Biochemist: We start with an antibody Fv against the ribonuclease VapC from Gammaproteobacteria.

Target: MLDTNIVSYFFRKNETVLAKLNAISLENLCISSITAAELIYGAEKRKNAKLSEMVALFLASMEIYDWNYVVAQRYGKLRAELEKSGNVMGNLDLMIAAHALSQNCILVTNDNAFQMIQNLNIENWTLMK

Starting design: VH: EVQLQQSGAELVKPGASVKLSCTASGFRLVLFYIHWVKQRPEQGLEWIGRIYALEGDIKYDPKFQGKATITADTSSNSAYLQLSSLTSEDTAVYYCSRSLIKSELKYWGQGTLVTVSA VL: DIQMTQSPSSLSASLGGKVTITCKASQDIKKNLAWYQHKPGKGPRLLIHYASTLEPGIPSRFSGSGSGRDYSFSISNLEPEDIATYYCLQSYSGLTFGGGTKLEIK

Computed backbone of the complex, before any changes:
């Protein structure tokens, strides 16, 4: 499951992100509808026809999972656990983390904040590992 | 599995046009560069051009400008090569290939033979 | 744009031997050179990129070297499966194949 920053790195042709993408079948790639919303917002905000078409083509090529009631149940538990331990994360990031856990997906991100979430499998495709 | 499936052999007359197809499986074509390469028995391999459909980026070798037209159809996950005003010089095997960036043509189709004969 | 001169156009060599193929660019291509193997009925196979970097799964008896305008490719310990036509490809500005080298084994 790719986050918005990783998709942005792909659009800018980051070499390590491209290498990782080239090595994996696209049947194994997905994004949250939350990530789709962020990409669409970014395109609408810039009012650039080329960017809007590029985002639309990208989204049409991806498996997009709906953020639904089952994910909401996971999110509520996760947020309560994190607040009890004094940890703070942005709401959209936490929604994406809950979605990755609910779908049993690896979350692909360059944000170290996701490491605070137990049982979340994370990969950072911006690193040369 | 990453595969590029090309259309079948063509026998065509001089002056006609032909449109060759290259269909991707195991990946979304729109996210990669698709190249076309001509192979004549006596002249070896020649790069015709490439398309990156995500950005609408199309580039041709100058020798093929006006001869070749490269397009893609994201809904059918396919790229196309159209050759116009065919002559005997266009008799060749035509390959499509995928690259991650503008170079490193790692995945190739099986080739399509085009024969131009009176 | 960039022209590639590949030599020789054909080679004949014995099993277990070594061959060397060269490509010369019309200008400095800063190691943006790849080597391909092509057998009839199949698409070309990428062997080496960036002048000297061996592709995963390619035997170490294949090697490449060079910089600037002058590049070479060698196959040691020749095997029957090495019968093919070999091409260099520059990718510094546009894409240009060399003329090819047809390798035959006695």
């Amino acid at each position: 499951m790719l986050d918005t920053n990783i998709v942005s790195y792909f659009f800018r042709k980051n070499e390590t992100v491209l290498a990782k993408l080239n090595a994996i079948s696209l049947e194994n790639l997905c994004i949250s509808s939350i990530t789709a919303a962020e990409l669409i917002y970014g395109a609408e905000k810039r009012k650039n026809a080329k960017l809007s078409e590029m985002v639309a083509l990208f989204l049409a090529s991806m498996e997009i999972y709906d953020w639904n009631y089952v994910v909401a149940q996971r999110y509520g538990k996760l947020r309560a656990e994190l607040e009890k331990s004094g940890n703070v994360m942005g709401n959209l990031d936490l929604m994406i983390a809950a979605h990755a856990l609910s779908q049993n997906c690896i979350l692909v991100t360059n944000d170290n904040a996701f490491q605070m979430i137990q049982n979340l499998n994370i990969e950072n495709w911006t690193l040369m590992k | 599995e990453v595969q590029l499936q090309q259309s079948g052999a063509e026998l065509v007359k001089p002056g006609a046009s032909v449109k060759l197809s290259c269909t991707a499986s195991g990946f979304r074509l729109v996210l990669f560069y698709i190249h076309w390469v001509k192979q004549r028995p006596e002249q070896g391999l020649e790069w015709i051009g490439r398309i990156y459909a995500l950005e609408g980026d199309i580039k041709y070798d100058p020798k093929f400008q006006g001869k070749a037209t490269i397009t893609a159809d994201t809904s059918s996950n396919s790229a196309y090569l159209q050759l116009s005003s065919l002559t005997s010089e266009d008799t060749a095997v035509y390959y499509c290939s995928r690259s991650l960036i503008k170079s490193e043509l790692k995945y190739w189709g099986q080739g399509t033979l085009v024969t131009v004969s009176a | 744009d960039i022209q590639m001169t590949q030599s020789p156009s054909s080679l004949s060599a014995s099993l277990g031997g070594k061959v060397t193929i060269t490509c010369k660019a019309s200008q400095d291509i800063k190691k943006n050179l790849a080597w391909y193997q092509h057998k009839p009925g199949k698409g070309p196979r990428l062997l080496i990129h960036y002048a000297s970097t061996l592709e995963p799964g390619i035997p170490s008896r294949f090697s490449g070297s060079g910089s600037g305008r002058d590049y070479s490719f060698s196959i040691s310990n020749l095997e029957p499966e090495d019968i093919a036509t070999y091409y260099c490809l520059q990718s510094y500005s546009g894409l240009t194949f060399g003329g090819g080298t047809k390798l035959e084994i006695k």

How does it sit?

Structural biologist: The structures and binding effects here are all computed, not measured. HC and LC mark the antibody's heavy and light chains, each numbered sequentially.

The site is mostly helical. HC Leu54 lies against a hydrophobic patch of target Phe10, Phe11, Met54, Leu57 and Phe58, which HC Val30 and Leu31 share. HC Arg28 rests on target Leu26 and Ser61, and HC Glu55 pairs with target Lys13. In CDR-H3, HC Arg98 hydrogen-bonds to target Asn22, while HC Leu100 meets target Leu18 and Asn22.

Biochemist: What does the first trial, HC Y33P, do?

Structural biologist: HC Tyr33, in CDR-H1, grazes target Lys13. The predicted effect is negative. No reliable pose emerges, but proline may distort the backbone supporting the loop.

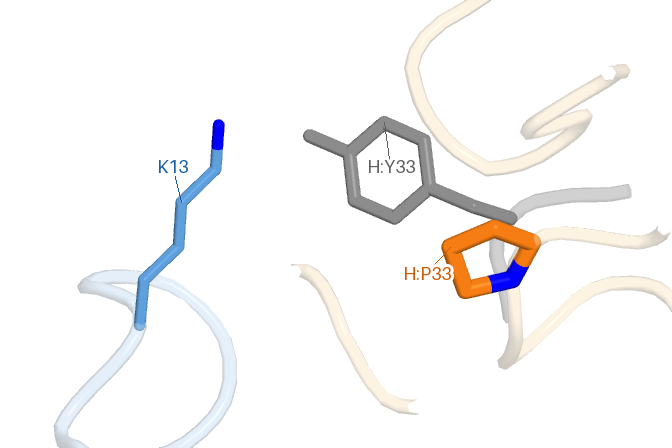
HC Y33P beside target Lys13, with the old side chain gray, the new one orange and target residues blue. Here and below, any dashes link polar atoms that lie close in one sampled model; a bond that most other predictions lack is treated as absent in the text.

Biochemist: And HC Y33W/Y52D?

Structural biologist: Both tyrosines lightly touch target Lys13, and HC Tyr52, in CDR-H2, also brushes target Phe10. Computed binding goes down sharply. The placement is uncertain, and neither mutation can be blamed alone.

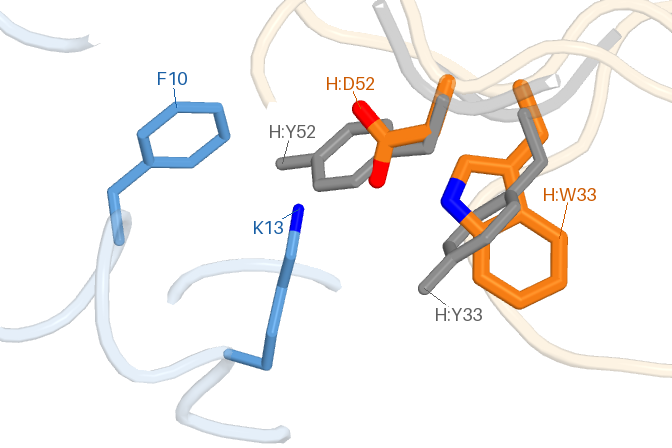
HC Y33W/Y52D with target Phe10 and Lys13.

Biochemist: What about HC V30W?

Structural biologist: HC Val30, in CDR-H1, sits against target Leu57. This variant is a far poorer predicted binder. Its contacts are unresolved, though tryptophan may be too bulky here.

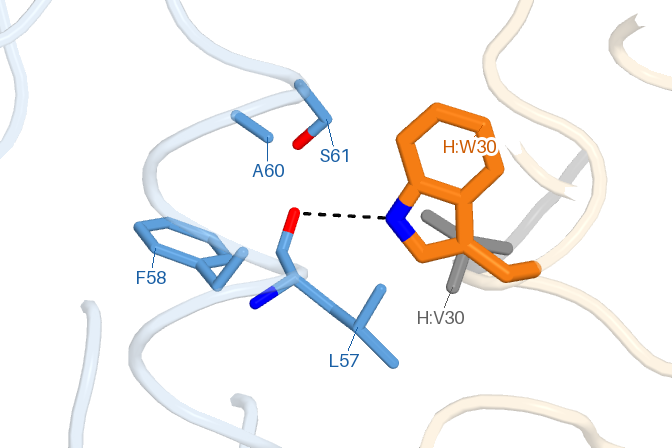
HC V30W with target Leu57, Phe58, Ala60 and Ser61.

Biochemist: And serine there, HC V30S?

Structural biologist: It replaces the same valine beside target Leu57, and is predicted to weaken binding greatly. Again there is no dependable pose. Together, the two trials suggest a need for a compact, nonpolar side chain.

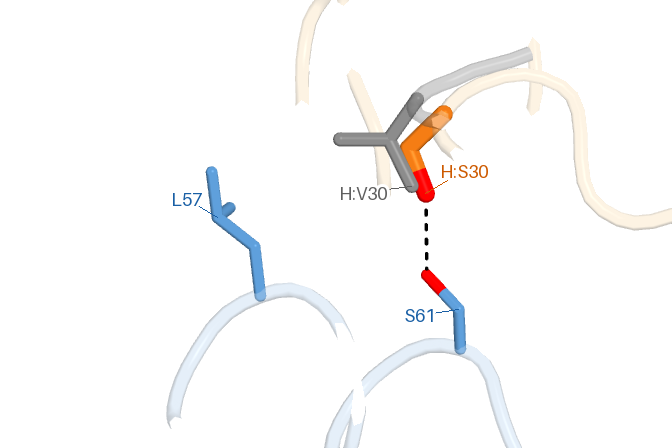
HC V30S with target Leu57 and Ser61.

Biochemist: How does HC I101Y/K106R fare?

Structural biologist: Neither original CDR-H3 residue contacts the target consistently. Computed binding goes down, and the complex is too uncertain to show why.

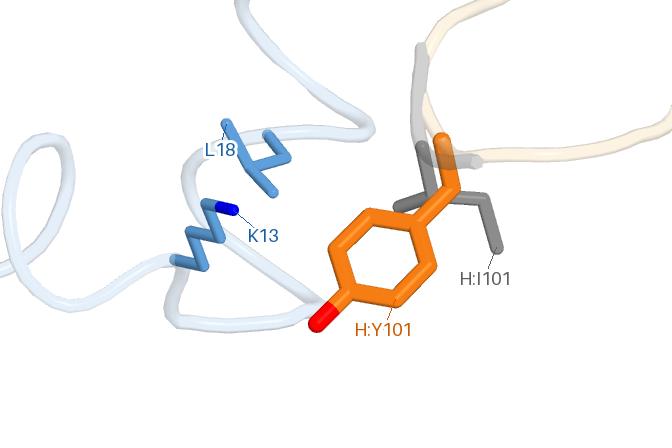
HC I101Y with target Lys13 and Leu18.

Biochemist: What happens with HC E55S?

Structural biologist: HC Glu55, in CDR-H2, forms the salt bridge with target Lys13. The predicted effect is strongly negative. No clear pose results, but serine cannot supply the negative charge, which probably helps anchor the loop.

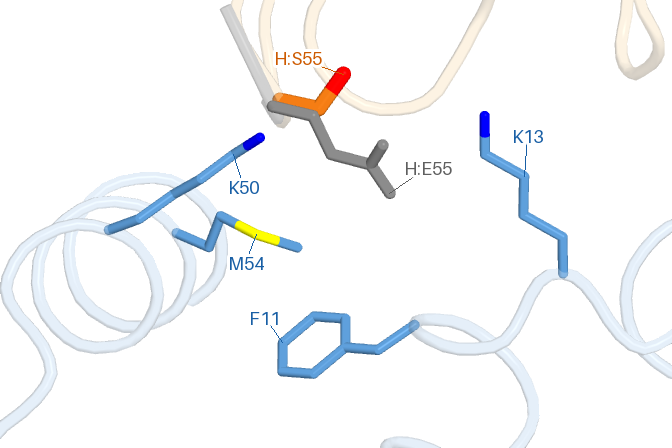
HC E55S with target Phe11, Lys13, Lys50 and Met54.

Biochemist: What about HC I101Y/LC L95P?

Structural biologist: Neither HC Ile101 nor LC Leu95, in CDR-L3, has a lasting target contact. The pair is predicted to strengthen binding, and this design replaces the start as the parent. HC Tyr101 lies against target Lys13 and Leu18, HC Phe32 gains contact with target Leu21, and LC Pro95 makes no steady contact.

The tyrosine ring plausibly covers nonpolar surface that isoleucine missed. However, it also appeared in a poorer predicted binder alongside HC K106R, so it cannot take sole credit.

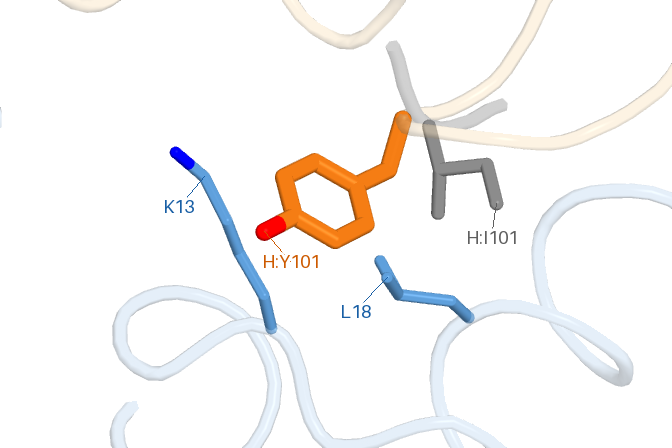
HC I101Y with target Lys13 and Leu18.

Biochemist: And HC Y107W?

Structural biologist: HC Tyr107, in CDR-H3, has no consistent target partner in this parent. The mutant is a poorer predicted binder. Tryptophan skims target Asn22 and HC Tyr52 settles against target Lys13, but those gains don't explain the result.

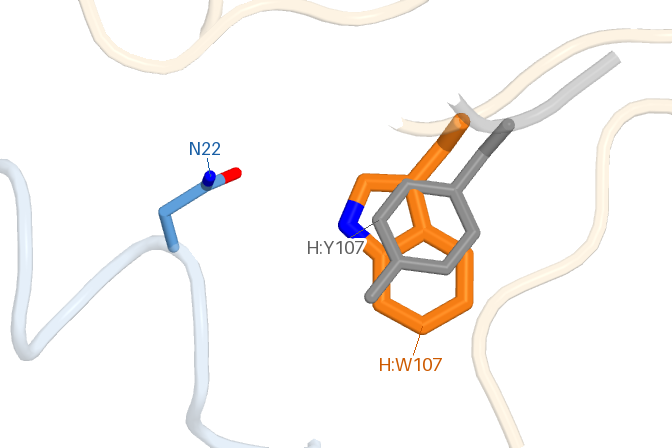
HC Y107W with target Asn22.

Biochemist: What does LC S91T do?

Structural biologist: LC Ser91, in CDR-L3, makes no regular contact with the target. Computed binding goes up, so the mutation is kept. Threonine makes none either; its extra methyl group might help support the neighboring loops.

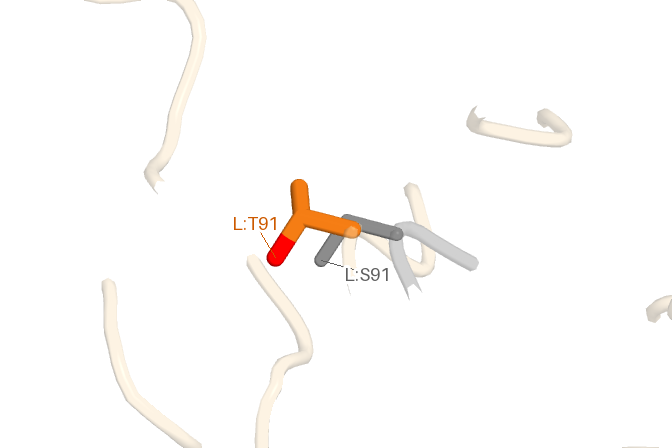
LC S91T, with no target residue close enough to draw.

Biochemist: And HC K102R?

Structural biologist: HC Lys102, in CDR-H3, lacks a stable target contact. The predicted effect is positive, and arginine joins the parent. It keeps the charge and also lacks a steady partner, so the contacts offer no explanation.

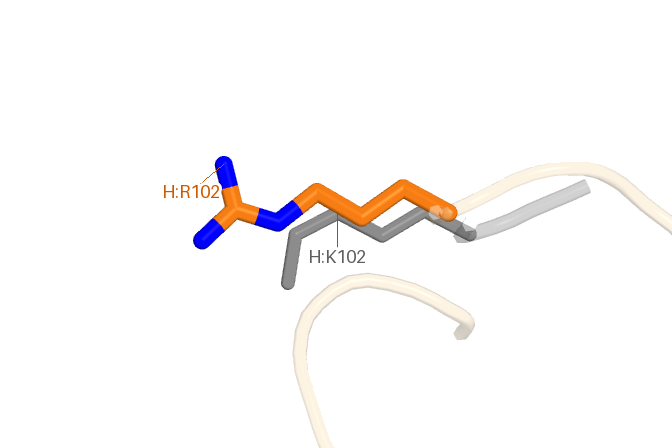
HC K102R, with no target residue near enough to show.

Biochemist: How about HC F32L?

Structural biologist: In this parent, HC Phe32 of CDR-H1 only brushes target Leu21 and Asn22. The mutation is predicted to weaken binding. Leucine rests on target Leu26 instead, and HC Arg98 loses its hydrogen bonding to target Asn22, including to the backbone. The ring may help position that arginine.

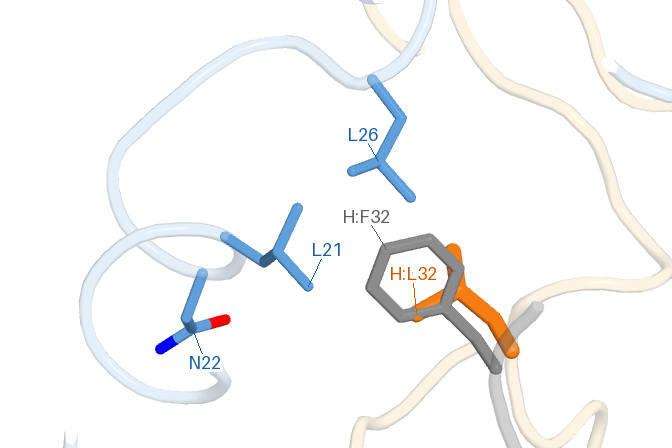
HC F32L with target Leu21, Asn22 and Leu26.

Biochemist: What comes of HC F27Y/Y33S?

Structural biologist: In CDR-H1, HC Phe27 grazes target Leu26, and HC Tyr33 grazes target Lys13. Computed binding goes down steeply. Neither replacement keeps a steady contact, and HC Arg98 loses its hydrogen bond to target Asn22, although HC Tyr101 regains contact with target Leu18. The original residues may shape the loop, but their effects aren't separated.

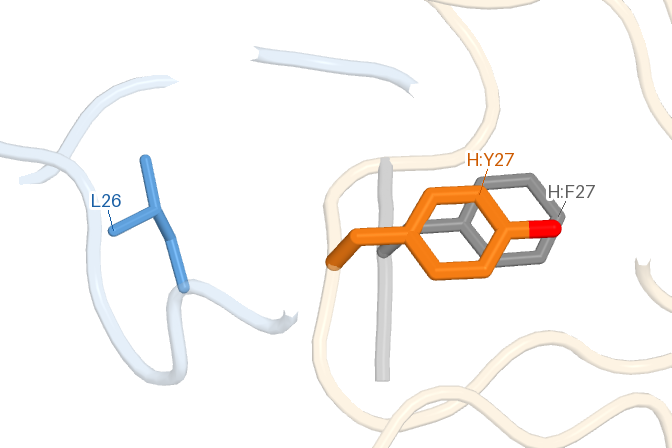
HC F27Y with target Leu26.

Biochemist: And HC F32N?

Structural biologist: This replaces the ring that lightly touches target Leu21 and Asn22. The result is a much poorer predicted binder with no trustworthy pose. Since leucine also fell short, both aromatic shape and nonpolar character probably matter.

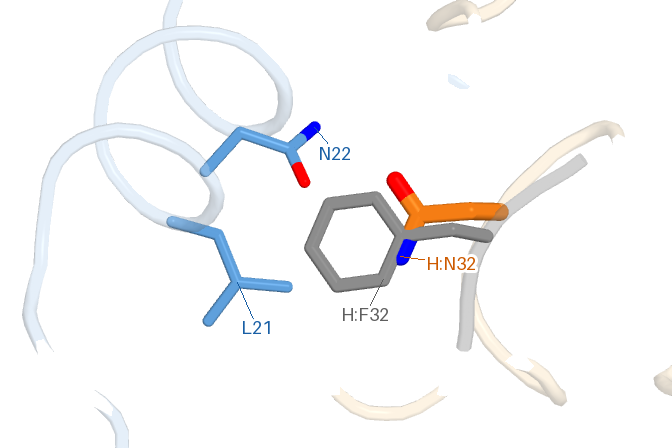
HC F32N with target Leu21 and Asn22.

Biochemist: What about HC R28L?

Structural biologist: HC Arg28, in CDR-H1, leans on target Ser61 in this parent. The predicted effect is heavily negative. The new contacts can't be assigned; perhaps this edge of the site suits a long side chain with a polar tip.

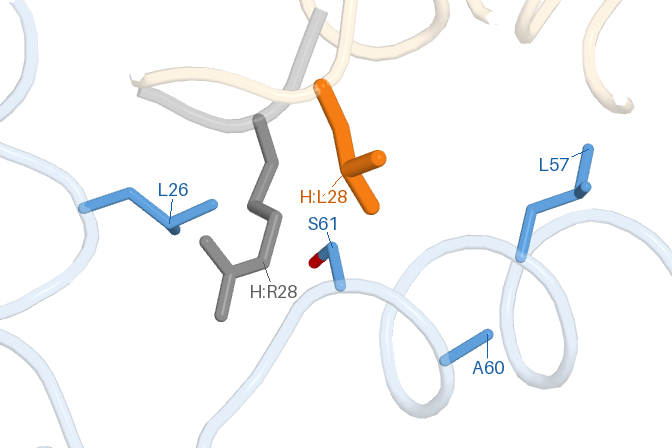
HC R28L with target Leu26, Leu57, Ala60 and Ser61.

Biochemist: How does HC S99G/S103T turn out?

Structural biologist: Both lie in CDR-H3, where HC Ser99 has no steady contact and HC Ser103 just reaches target Asn22. This is a better predicted binder and becomes the parent. HC Gly99 grazes target Asn22, while HC Thr103 nestles against target Leu18 and Asn22 and hydrogen-bonds to the latter.

The HC Glu104 backbone also bonds to target Asn22. HC Arg98 trades a hydrogen bond to that residue for one to the target Ile24 backbone, and framework HC Val2 meets target Ser25. Threonine's methyl and hydroxyl seem suited to this mixed surface, and glycine may let the loop adjust, but neither was tried alone.

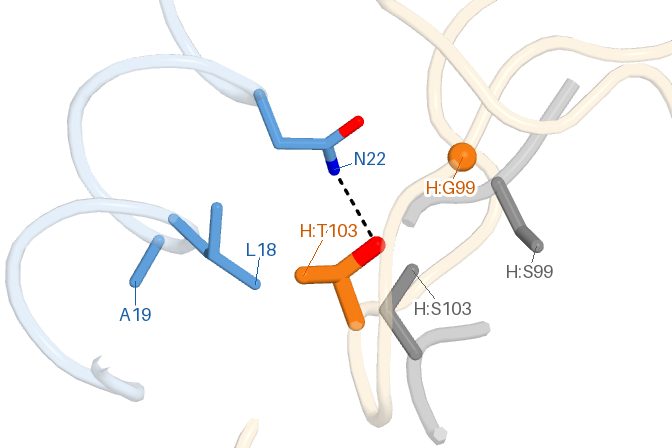
HC S99G/S103T with target Leu18, Ala19 and Asn22.

Biochemist: And HC R102H?

Structural biologist: HC Arg102 has no persistent target contact. Computed binding goes down. Histidine makes glancing contact with target Glu15. Arginine outdoes both lysine and histidine here, possibly through an indirect effect of its guanidinium group.

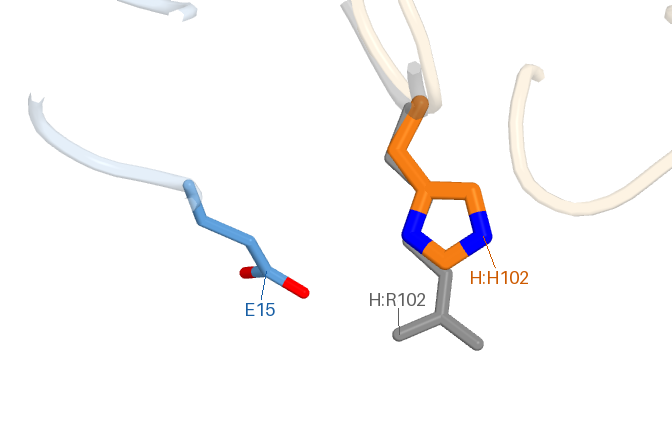
HC R102H with target Glu15.

Biochemist: Which design comes out best overall?

Structural biologist: The one carrying HC S99G/I101Y/K102R/S103T and LC S91T/L95P. It is a far better predicted binder than the start, with moderate confidence in its modelled interface.

Final design: VH: EVQLQQSGAELVKPGASVKLSCTASGFRLVLFYIHWVKQRPEQGLEWIGRIYALEGDIKYDPKFQGKATITADTSSNSAYLQLSSLTSEDTAVYYCSRGLYRTELKYWGQGTLVTVSA VL: DIQMTQSPSSLSASLGGKVTITCKASQDIKKNLAWYQHKPGKGPRLLIHYASTLEPGIPSRFSGSGSGRDYSFSISNLEPEDIATYYCLQTYSGPTFGGGTKLEIK

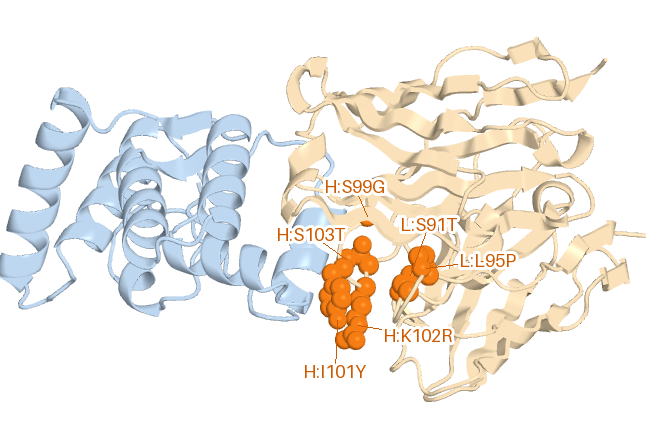
The whole final complex, with the target pale blue, the binder pale orange and side chains that differ from the start as orange spheres.

Biochemist: So what does this target want from a binder?

Structural biologist: The predictions favor nonpolar HC Val30, Leu31 and Leu54 on the patch around target Phe10, Leu57 and Phe58. They also favor acidic HC Glu55 opposite target Lys13, long HC Arg28 by target Ser61, and aromatic HC Phe32 on target Leu21.

CDR-H3 combines packing with hydrogen bonds. HC Leu100 and Thr103 cover target Leu18 and Asn22, HC Tyr101 rests on target Lys13, and HC Arg98, Thr103, Tyr107 and the Glu104 backbone bond along target Asn22 to Ile24. HC Arg102 and LC Thr91 are favored without steady target contacts.

The predictions argue against bulky or polar replacements for HC Val30, removing the charge of HC Glu55 or Arg28, losing the HC Phe32 ring, and enlarging HC Tyr107 to tryptophan. They also favor keeping HC Tyr33, since every variant replacing it is a poorer predicted binder despite its light touch on the target.